# Mutating an antibody Fv against a STAS domain protein

We began with an antibody Fv modelled against a STAS domain-containing protein from Alphaproteobacteria.

The starting design: VH: EVQLVQSGRGLVRPGGSLRLSCAASGFSEGLSLMSWVRQGPGMGLEWVSTINELLGTIYYVDSVKGRFTISRDNSKDTLFLHMTSLRAEDTAVYYCAKLDLNSALRTLSVSWGQGTLVTVSS VL: DIVMTQSPSTLSASVGDRVTITCRASQSIGSLLAWYQQKPGKAPKLLMYKASILQTGVPSRFSGSGSGTEFTLTISSLQTDDFATYYCQKLDSSSWTFGPGTKVEIK

The target: MTVRLVDGVTIVLEGQCEIDDADPLLRHLLAAPHATVDWRLCQGAHTAIIQILLASKAVVHGLPDSIFLQRNVAPLVKKAQD

Nothing here was measured; every structure and outcome was computed. HC and LC mark the antibody's heavy and light chains, residues without either label belong to the target, and numbering runs sequentially along each chain.

The Fv sat across two helical stretches and the loops that follow them. HC Leu31 lay among the target's Leu26, Ile52, Ala55 and Ser56, with HC Leu54 nearby. CDR-H3 reached from Leu29 and Leu30 to Pro33 and His34, and made backbone hydrogen bonds with Ser56 and Lys57. The light chain covered the region from Leu26 to His34, where LC Asp92 formed a salt bridge with Arg27. Each step mutated the running best, initially this design.

Step 1. HC serine 103 to threonine, together with LC lysine 50 to proline, was predicted to be neutral. In CDR-H3, threonine kept the backbone bond to Ser56, touched Pro33 and added hydrogen bonds to the backbones of Ser56 and Lys57. In CDR-L2, proline met Pro33 where lysine had met Ala31. Losses elsewhere, including the backbone bond from HC Arg106 to His34, may have offset the additions. Neither mutation was kept.

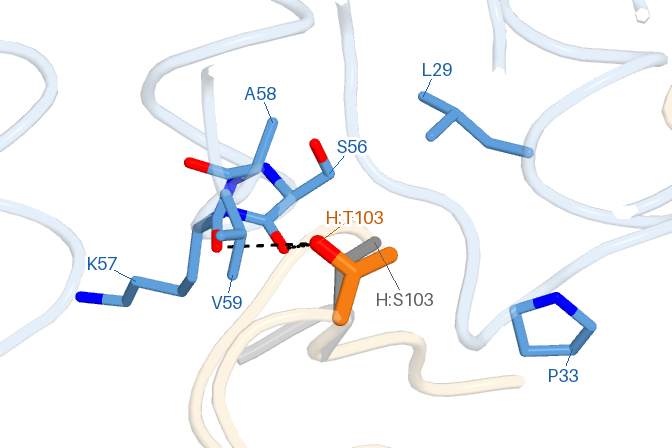
HC serine 103 to threonine near the target's Pro33, Ser56 and Lys57, with the old side chain gray, the new one orange and target residues blue. Throughout, dashed lines are the polar contacts of just the one model drawn; the discussion ignores those that don't recur across predictions.

Step 2. HC serine 103 to isoleucine and HC leucine 105 to arginine came out ahead in the prediction. Serine had offered only its backbone bond to Ser56; isoleucine preserved that and nestled among Leu29, Pro33, Ser56 and Ala58. HC position 105 had no lasting target contact before or after. Filling a largely nonpolar hollow was therefore the likelier explanation, although the mutations were not tested separately. Both entered the running best.

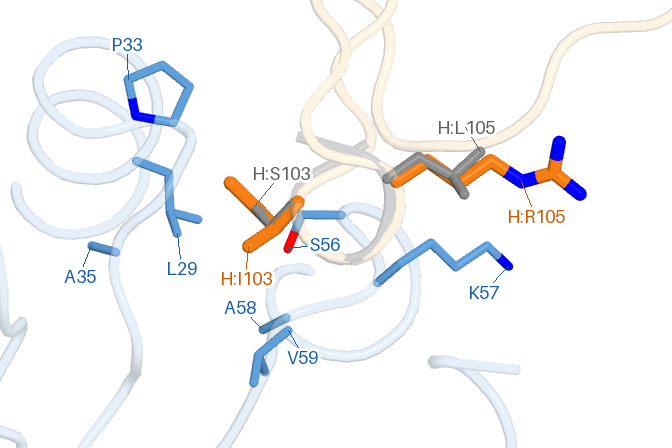
HC serine 103 to isoleucine and HC leucine 105 to arginine, with the target's Leu29, Pro33, Ser56 and Ala58.

Step 3. For HC tyrosine 59 to histidine with HC arginine 106 to glycine, the predicted effect was negative. The CDR-H2 tyrosine had hydrogen-bonded to Asp23, whereas the shorter histidine found no steady partner. The arginine had rested against His34 and bonded to it, while glycine only grazed Pro33. Either loss could have mattered, and the pair was dropped.

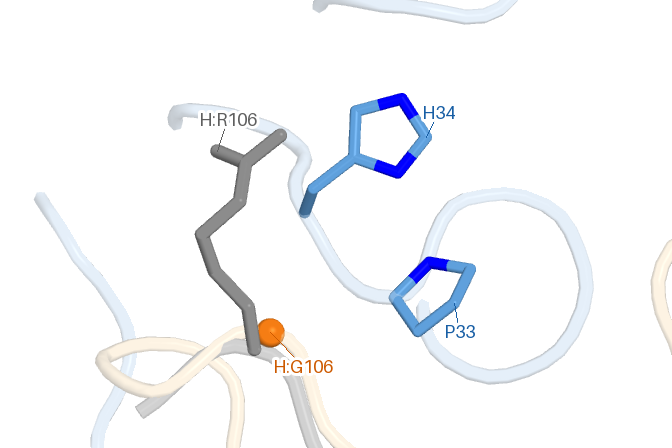
HC arginine 106 to glycine beside the target's Pro33 and His34.

Step 4. HC isoleucine 103 to valine and HC alanine 104 to proline gave a large predicted loss. Valine no longer reached Leu29 or Pro33, proline gave up Gln81, and the backbone bonds to Ser56 and Lys57 both disappeared. Proline lacks an amide hydrogen and restricts the backbone, so it may have disrupted that pairing, though the smaller valine could have shared the blame. The running best stood.

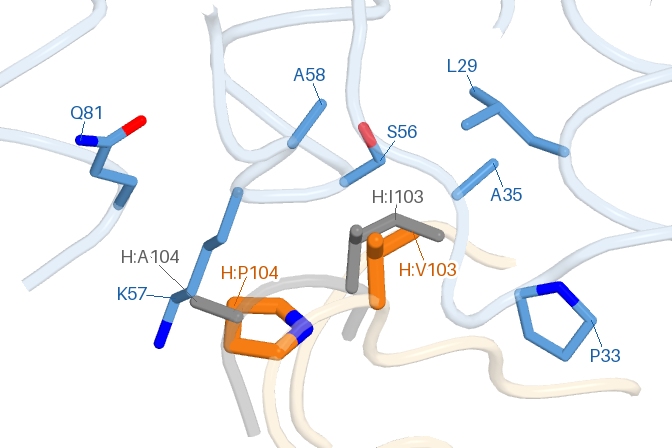
HC isoleucine 103 to valine and HC alanine 104 to proline, with the target's Pro33, Ser56, Lys57 and Gln81.

Step 5. HC leucine 31 to lysine was predicted to destabilize the complex severely and was discarded. This CDR-H1 leucine had bridged the helices, touching Leu26, Ile52, Ala55 and Ser56. The variant could not be placed reliably on the target, so its contacts were unknown, but burying a charge in that mostly nonpolar patch was a plausible cost.

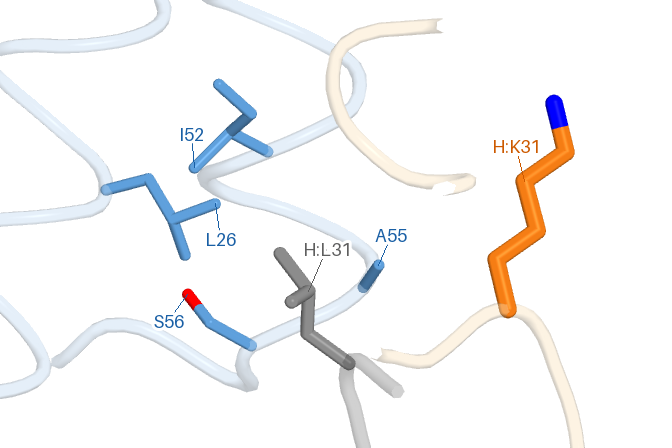
HC leucine 31 to lysine, overlaid on the earlier design's pose, with the target's Leu26, Ile52, Ala55 and Ser56.

Step 6. HC glycine 30 to serine plus HC leucine 31 to aspartate came out far behind in the prediction. The glycine had only brushed Ala55 and Lys57, and the variant again had no trustworthy binding geometry. With both charges faring badly at HC position 31, losing the hydrophobic leucine seemed the common cause, though serine may have contributed. Neither was retained.

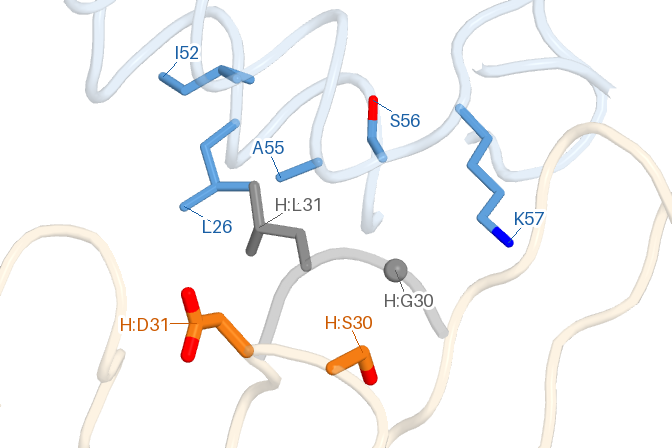
HC glycine 30 to serine and HC leucine 31 to aspartate, with the target's Leu26, Ile52, Ala55 and Lys57.

Step 7. HC isoleucine 103 to phenylalanine and LC aspartate 92 to threonine were predicted to be strongly deleterious. The ring kept the backbone bond but traded packing against Ser56 for Ala32, and neighboring HC Ala104 stopped leaning on Lys57. LC Asp92 by then only skimmed Arg27 and Leu30, and threonine skimmed just Leu30. A poorly fitting ring was a reasonable suspect, though not an isolated one. The running best was unchanged.

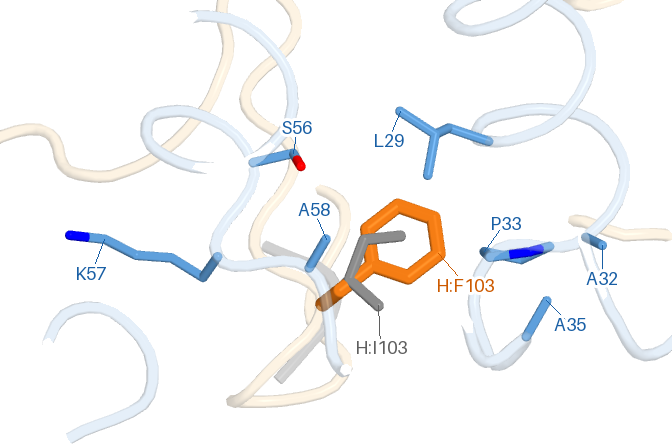
HC isoleucine 103 to phenylalanine among the target's Leu29, Ala32, Pro33 and Ala58.

Step 8. HC leucine 33 to lysine with HC tyrosine 59 to asparagine had a strongly negative predicted effect, and both were set aside. The leucine had lightly touched Leu26 and Leu30, and the tyrosine had bonded to Asp23. No dependable pose emerged, so a charge beside those leucines and the loss of that bond remained only candidate explanations.

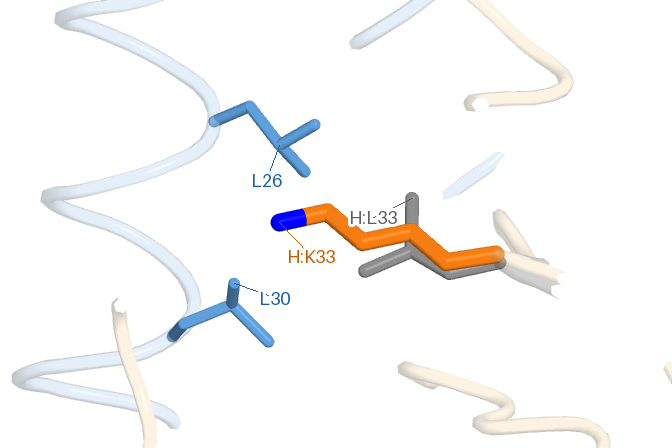
HC leucine 33 to lysine, overlaid on the earlier design's pose, near the target's Leu26 and Leu30.

Step 9. LC leucine 32 to alanine produced a predicted gain and was carried forward. In CDR-L1, leucine had contacted Leu30 and Ala31; alanine kept only Ala31, while HC Arg106 regained its backbone bond to His34. Less packing does not by itself explain an improvement, but the smaller side chain perhaps let the neighboring loops settle better.

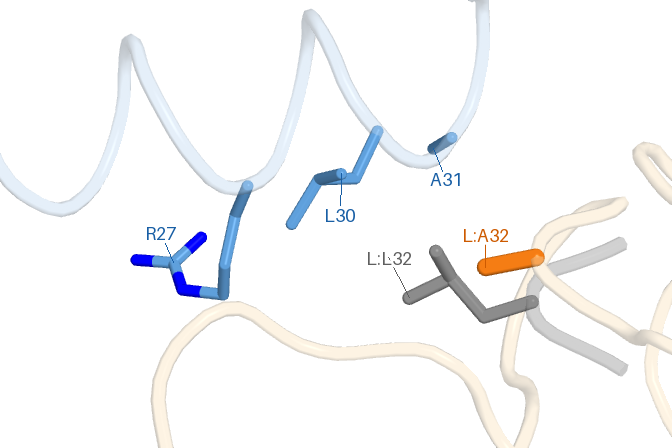
LC leucine 32 to alanine facing the target's Arg27, Leu30 and Ala31.

Step 10. HC leucine 101 to valine was predicted to destabilize the complex greatly. Leucine had reached from CDR-H3 to Leu29 and Pro33, whereas valine touched Leu30 instead. HC Ile103 also lost a contact it had acquired with Val59, and HC Arg106 lost its backbone bond to His34. Hydrophobicity without leucine's reach was apparently not enough, and leucine stayed.

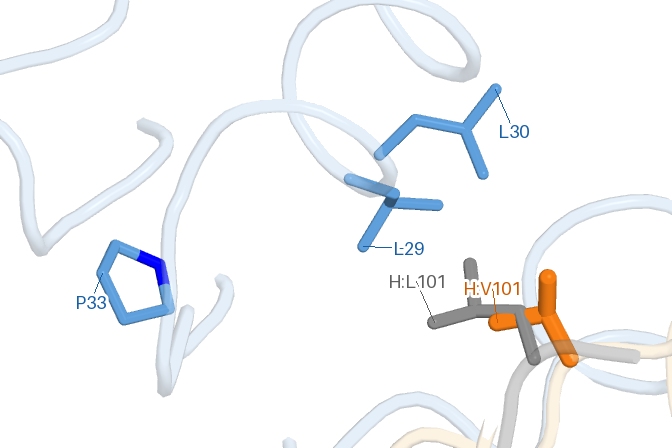
HC leucine 101 to valine with the target's Leu29, Leu30 and Pro33.

Step 11. HC asparagine 102 to phenylalanine brought a large predicted loss and was not adopted. Asparagine had lain against Lys57, just before the stretch of CDR-H3 that paired with the target's backbone. A bulky ring may have disturbed that stretch, but the variant's placement was too uncertain to tell.

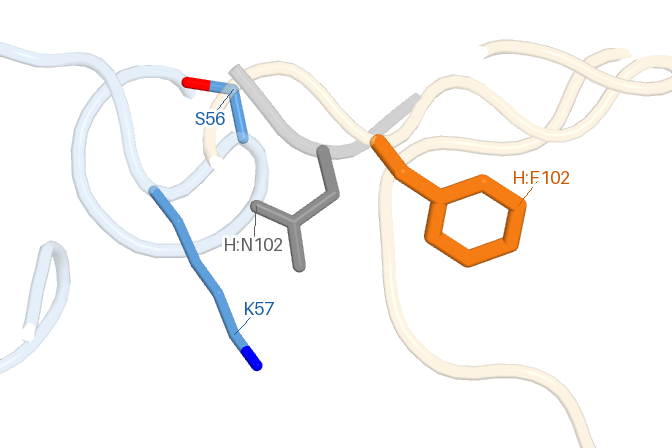
HC asparagine 102 to phenylalanine beside the target's Ser56 and Lys57.

Step 12. With HC glycine 30 to leucine and HC alanine 104 to phenylalanine, the design came out far behind in the prediction. Both original residues were small and near Lys57: glycine grazed it, while alanine bonded to its backbone and fitted against it and Gln81. Crowding at either site was conceivable, but no reliable structure was available to show it. Both mutations were dropped.

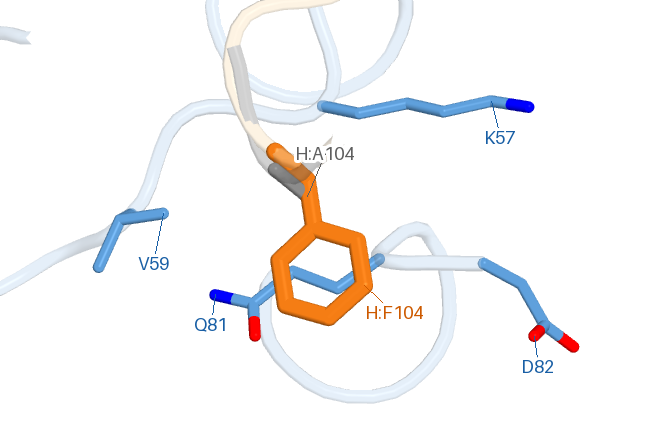
HC alanine 104 to phenylalanine with the target's Lys57, Val59, Gln81 and Asp82.

Step 13. HC serine 109 to threonine and LC leucine 91 to isoleucine were predicted to be beneficial. Neither original residue had steadily touched the target, and the threonine did not either. The CDR-L3 isoleucine, branching closer to the backbone than leucine, now met Leu30. That nonpolar contact offered the simplest explanation, although an indirect effect of threonine was possible. Both joined the running best.

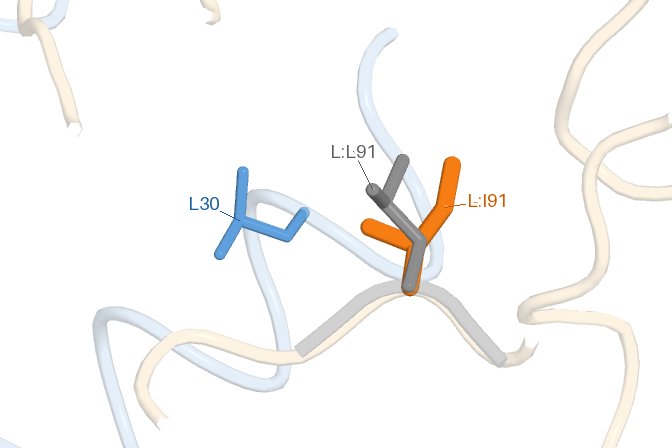
LC leucine 91 to isoleucine next to the target's Leu30.

Step 14. HC leucine 33 to phenylalanine was predicted to stabilize the complex and was kept. The CDR-H1 leucine had by then settled against Leu30, and phenylalanine had the same partner, while HC Leu31 lost touch with Ile52. The contacts alone did not explain the gain; the broader ring may have covered Leu30 more fully.

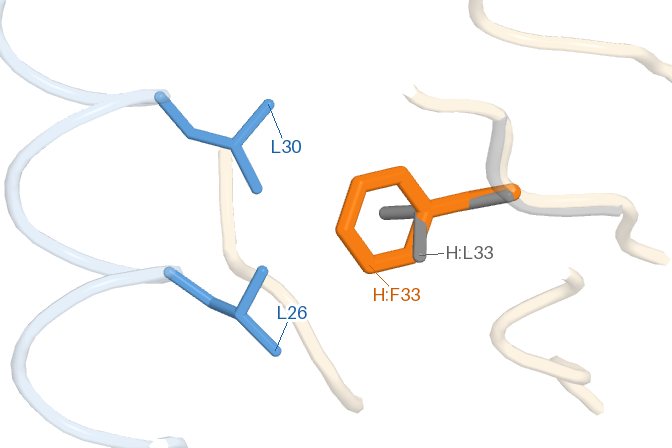
HC leucine 33 to phenylalanine near the target's Leu26 and Leu30.

Step 15. LC lysine 50 to threonine came out about level in the prediction, so lysine remained. At this stage lysine lay against Pro33 and hydrogen-bonded to the backbone of Gly8; threonine bonded to the backbone of Ala31 instead. One polar contact seemed to substitute for another, suggesting, as step 1 had, a tolerant position.

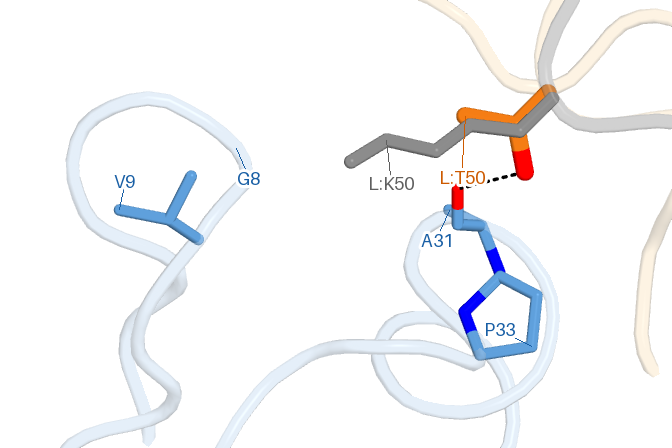
LC lysine 50 to threonine with the target's Gly8, Ala31 and Pro33.

Step 16. For HC isoleucine 103 to tryptophan, the predicted effect was strongly negative. The ring gained Ala32 and retained the backbone bond, but no longer packed against Ser56 or Val59. HC Arg106 and LC Tyr49 each lost a hydrogen bond to His34, and HC Leu108 left Pro33. This single mutation echoed step 7, suggesting that aromatic bulk fitted the hollow poorly and displaced its neighbors. Isoleucine stayed.

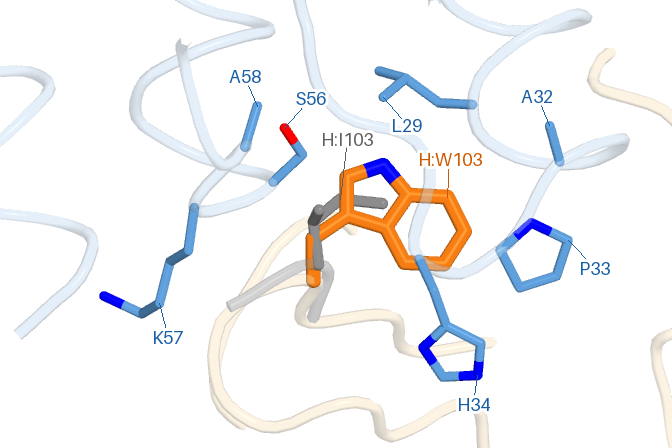
HC isoleucine 103 to tryptophan among the target's Leu29, Ala32, Pro33 and His34.

Step 17. HC leucine 31 to proline was predicted to be highly deleterious and was rejected. Leucine had contacted Leu26, Ala55 and Ser56 and shared a backbone hydrogen bond with Ala55. The variant had no credible pose. Since proline is uncharged, the position probably needed leucine's shape and backbone geometry as well as its nonpolar character.

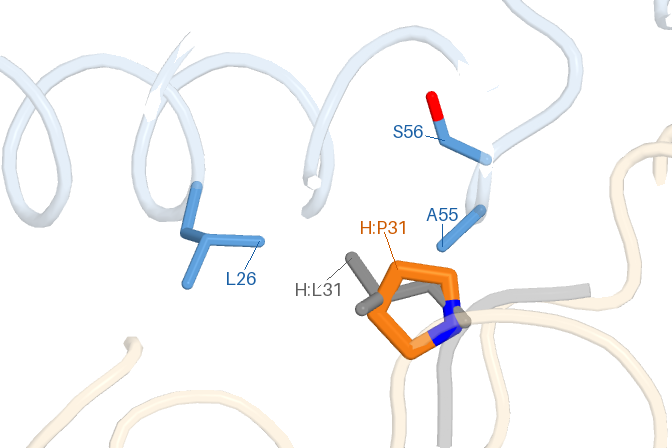
HC leucine 31 to proline with the target's Leu26, Ala55 and Ser56.

Step 18. HC leucine 101 to proline led to a large predicted loss, leaving the running best in place. Like valine, proline exchanged Leu29 and Pro33 for Leu30. Along CDR-H3, HC Leu99 lost Leu30, HC Asn102 lost Lys57 and HC Ile103 lost Pro33. New contacts from HC Leu55 to Ala48 and Gln51 apparently could not compensate for the loosened loop.

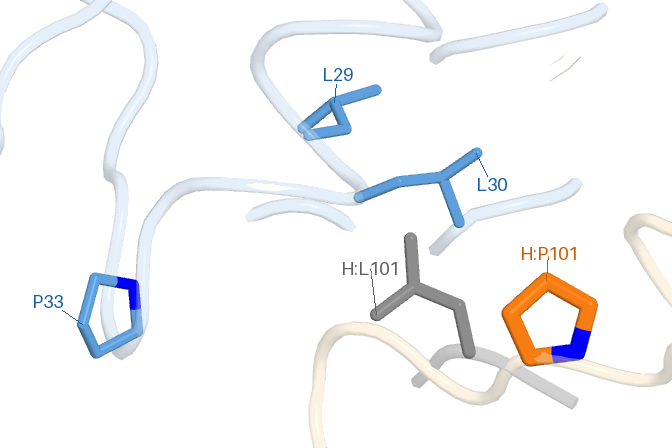
HC leucine 101 to proline with the target's Leu29, Leu30 and Pro33.

The overall best was thus the design from step 14, carrying HC Phe33, HC Ile103, HC Arg105, HC Thr109, LC Ala32 and LC Ile91. It came out far ahead of the start in the prediction, with a confidently modelled interface.

Its sequence: VH: EVQLVQSGRGLVRPGGSLRLSCAASGFSEGLSFMSWVRQGPGMGLEWVSTINELLGTIYYVDSVKGRFTISRDNSKDTLFLHMTSLRAEDTAVYYCAKLDLNIARRTLTVSWGQGTLVTVSS VL: DIVMTQSPSTLSASVGDRVTITCRASQSIGSALAWYQQKPGKAPKLLMYKASILQTGVPSRFSGSGSGTEFTLTISSLQTDDFATYYCQKIDSSSWTFGPGTKVEIK

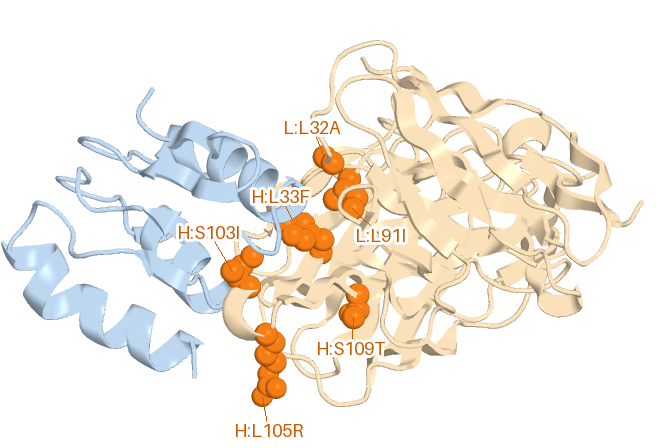
The whole final complex, with the target pale blue, the binder pale orange and side chains that differ from the start as orange spheres.

So what did this target want from a binder? The predictions favored well-fitted nonpolar side chains: leucine at HC 31 between the helices, leucine at HC 101 reaching Leu29 and Pro33, and isoleucine at HC 103 in the hollow bordered by Pro33 and Ala58. Around Leu30 and Ala31, they preferred phenylalanine at HC 33, a small alanine at LC 32 and, on paired evidence, isoleucine at LC 91.

They also favored designs that kept CDR-H3 paired with the backbone of Ser56 and Lys57, with compact HC Asn102 and HC Ala104, and that retained the hydrogen bonds from HC Tyr59 to Asp23 and HC Arg106 to His34. They argued against charge or proline at HC 31, shorter side chains at HC 101 and aromatic rings at HC 102 or HC 103. Less certainly, because those mutations came in pairs, they also disfavored lysine at HC 33 and proline or bulk at HC 104.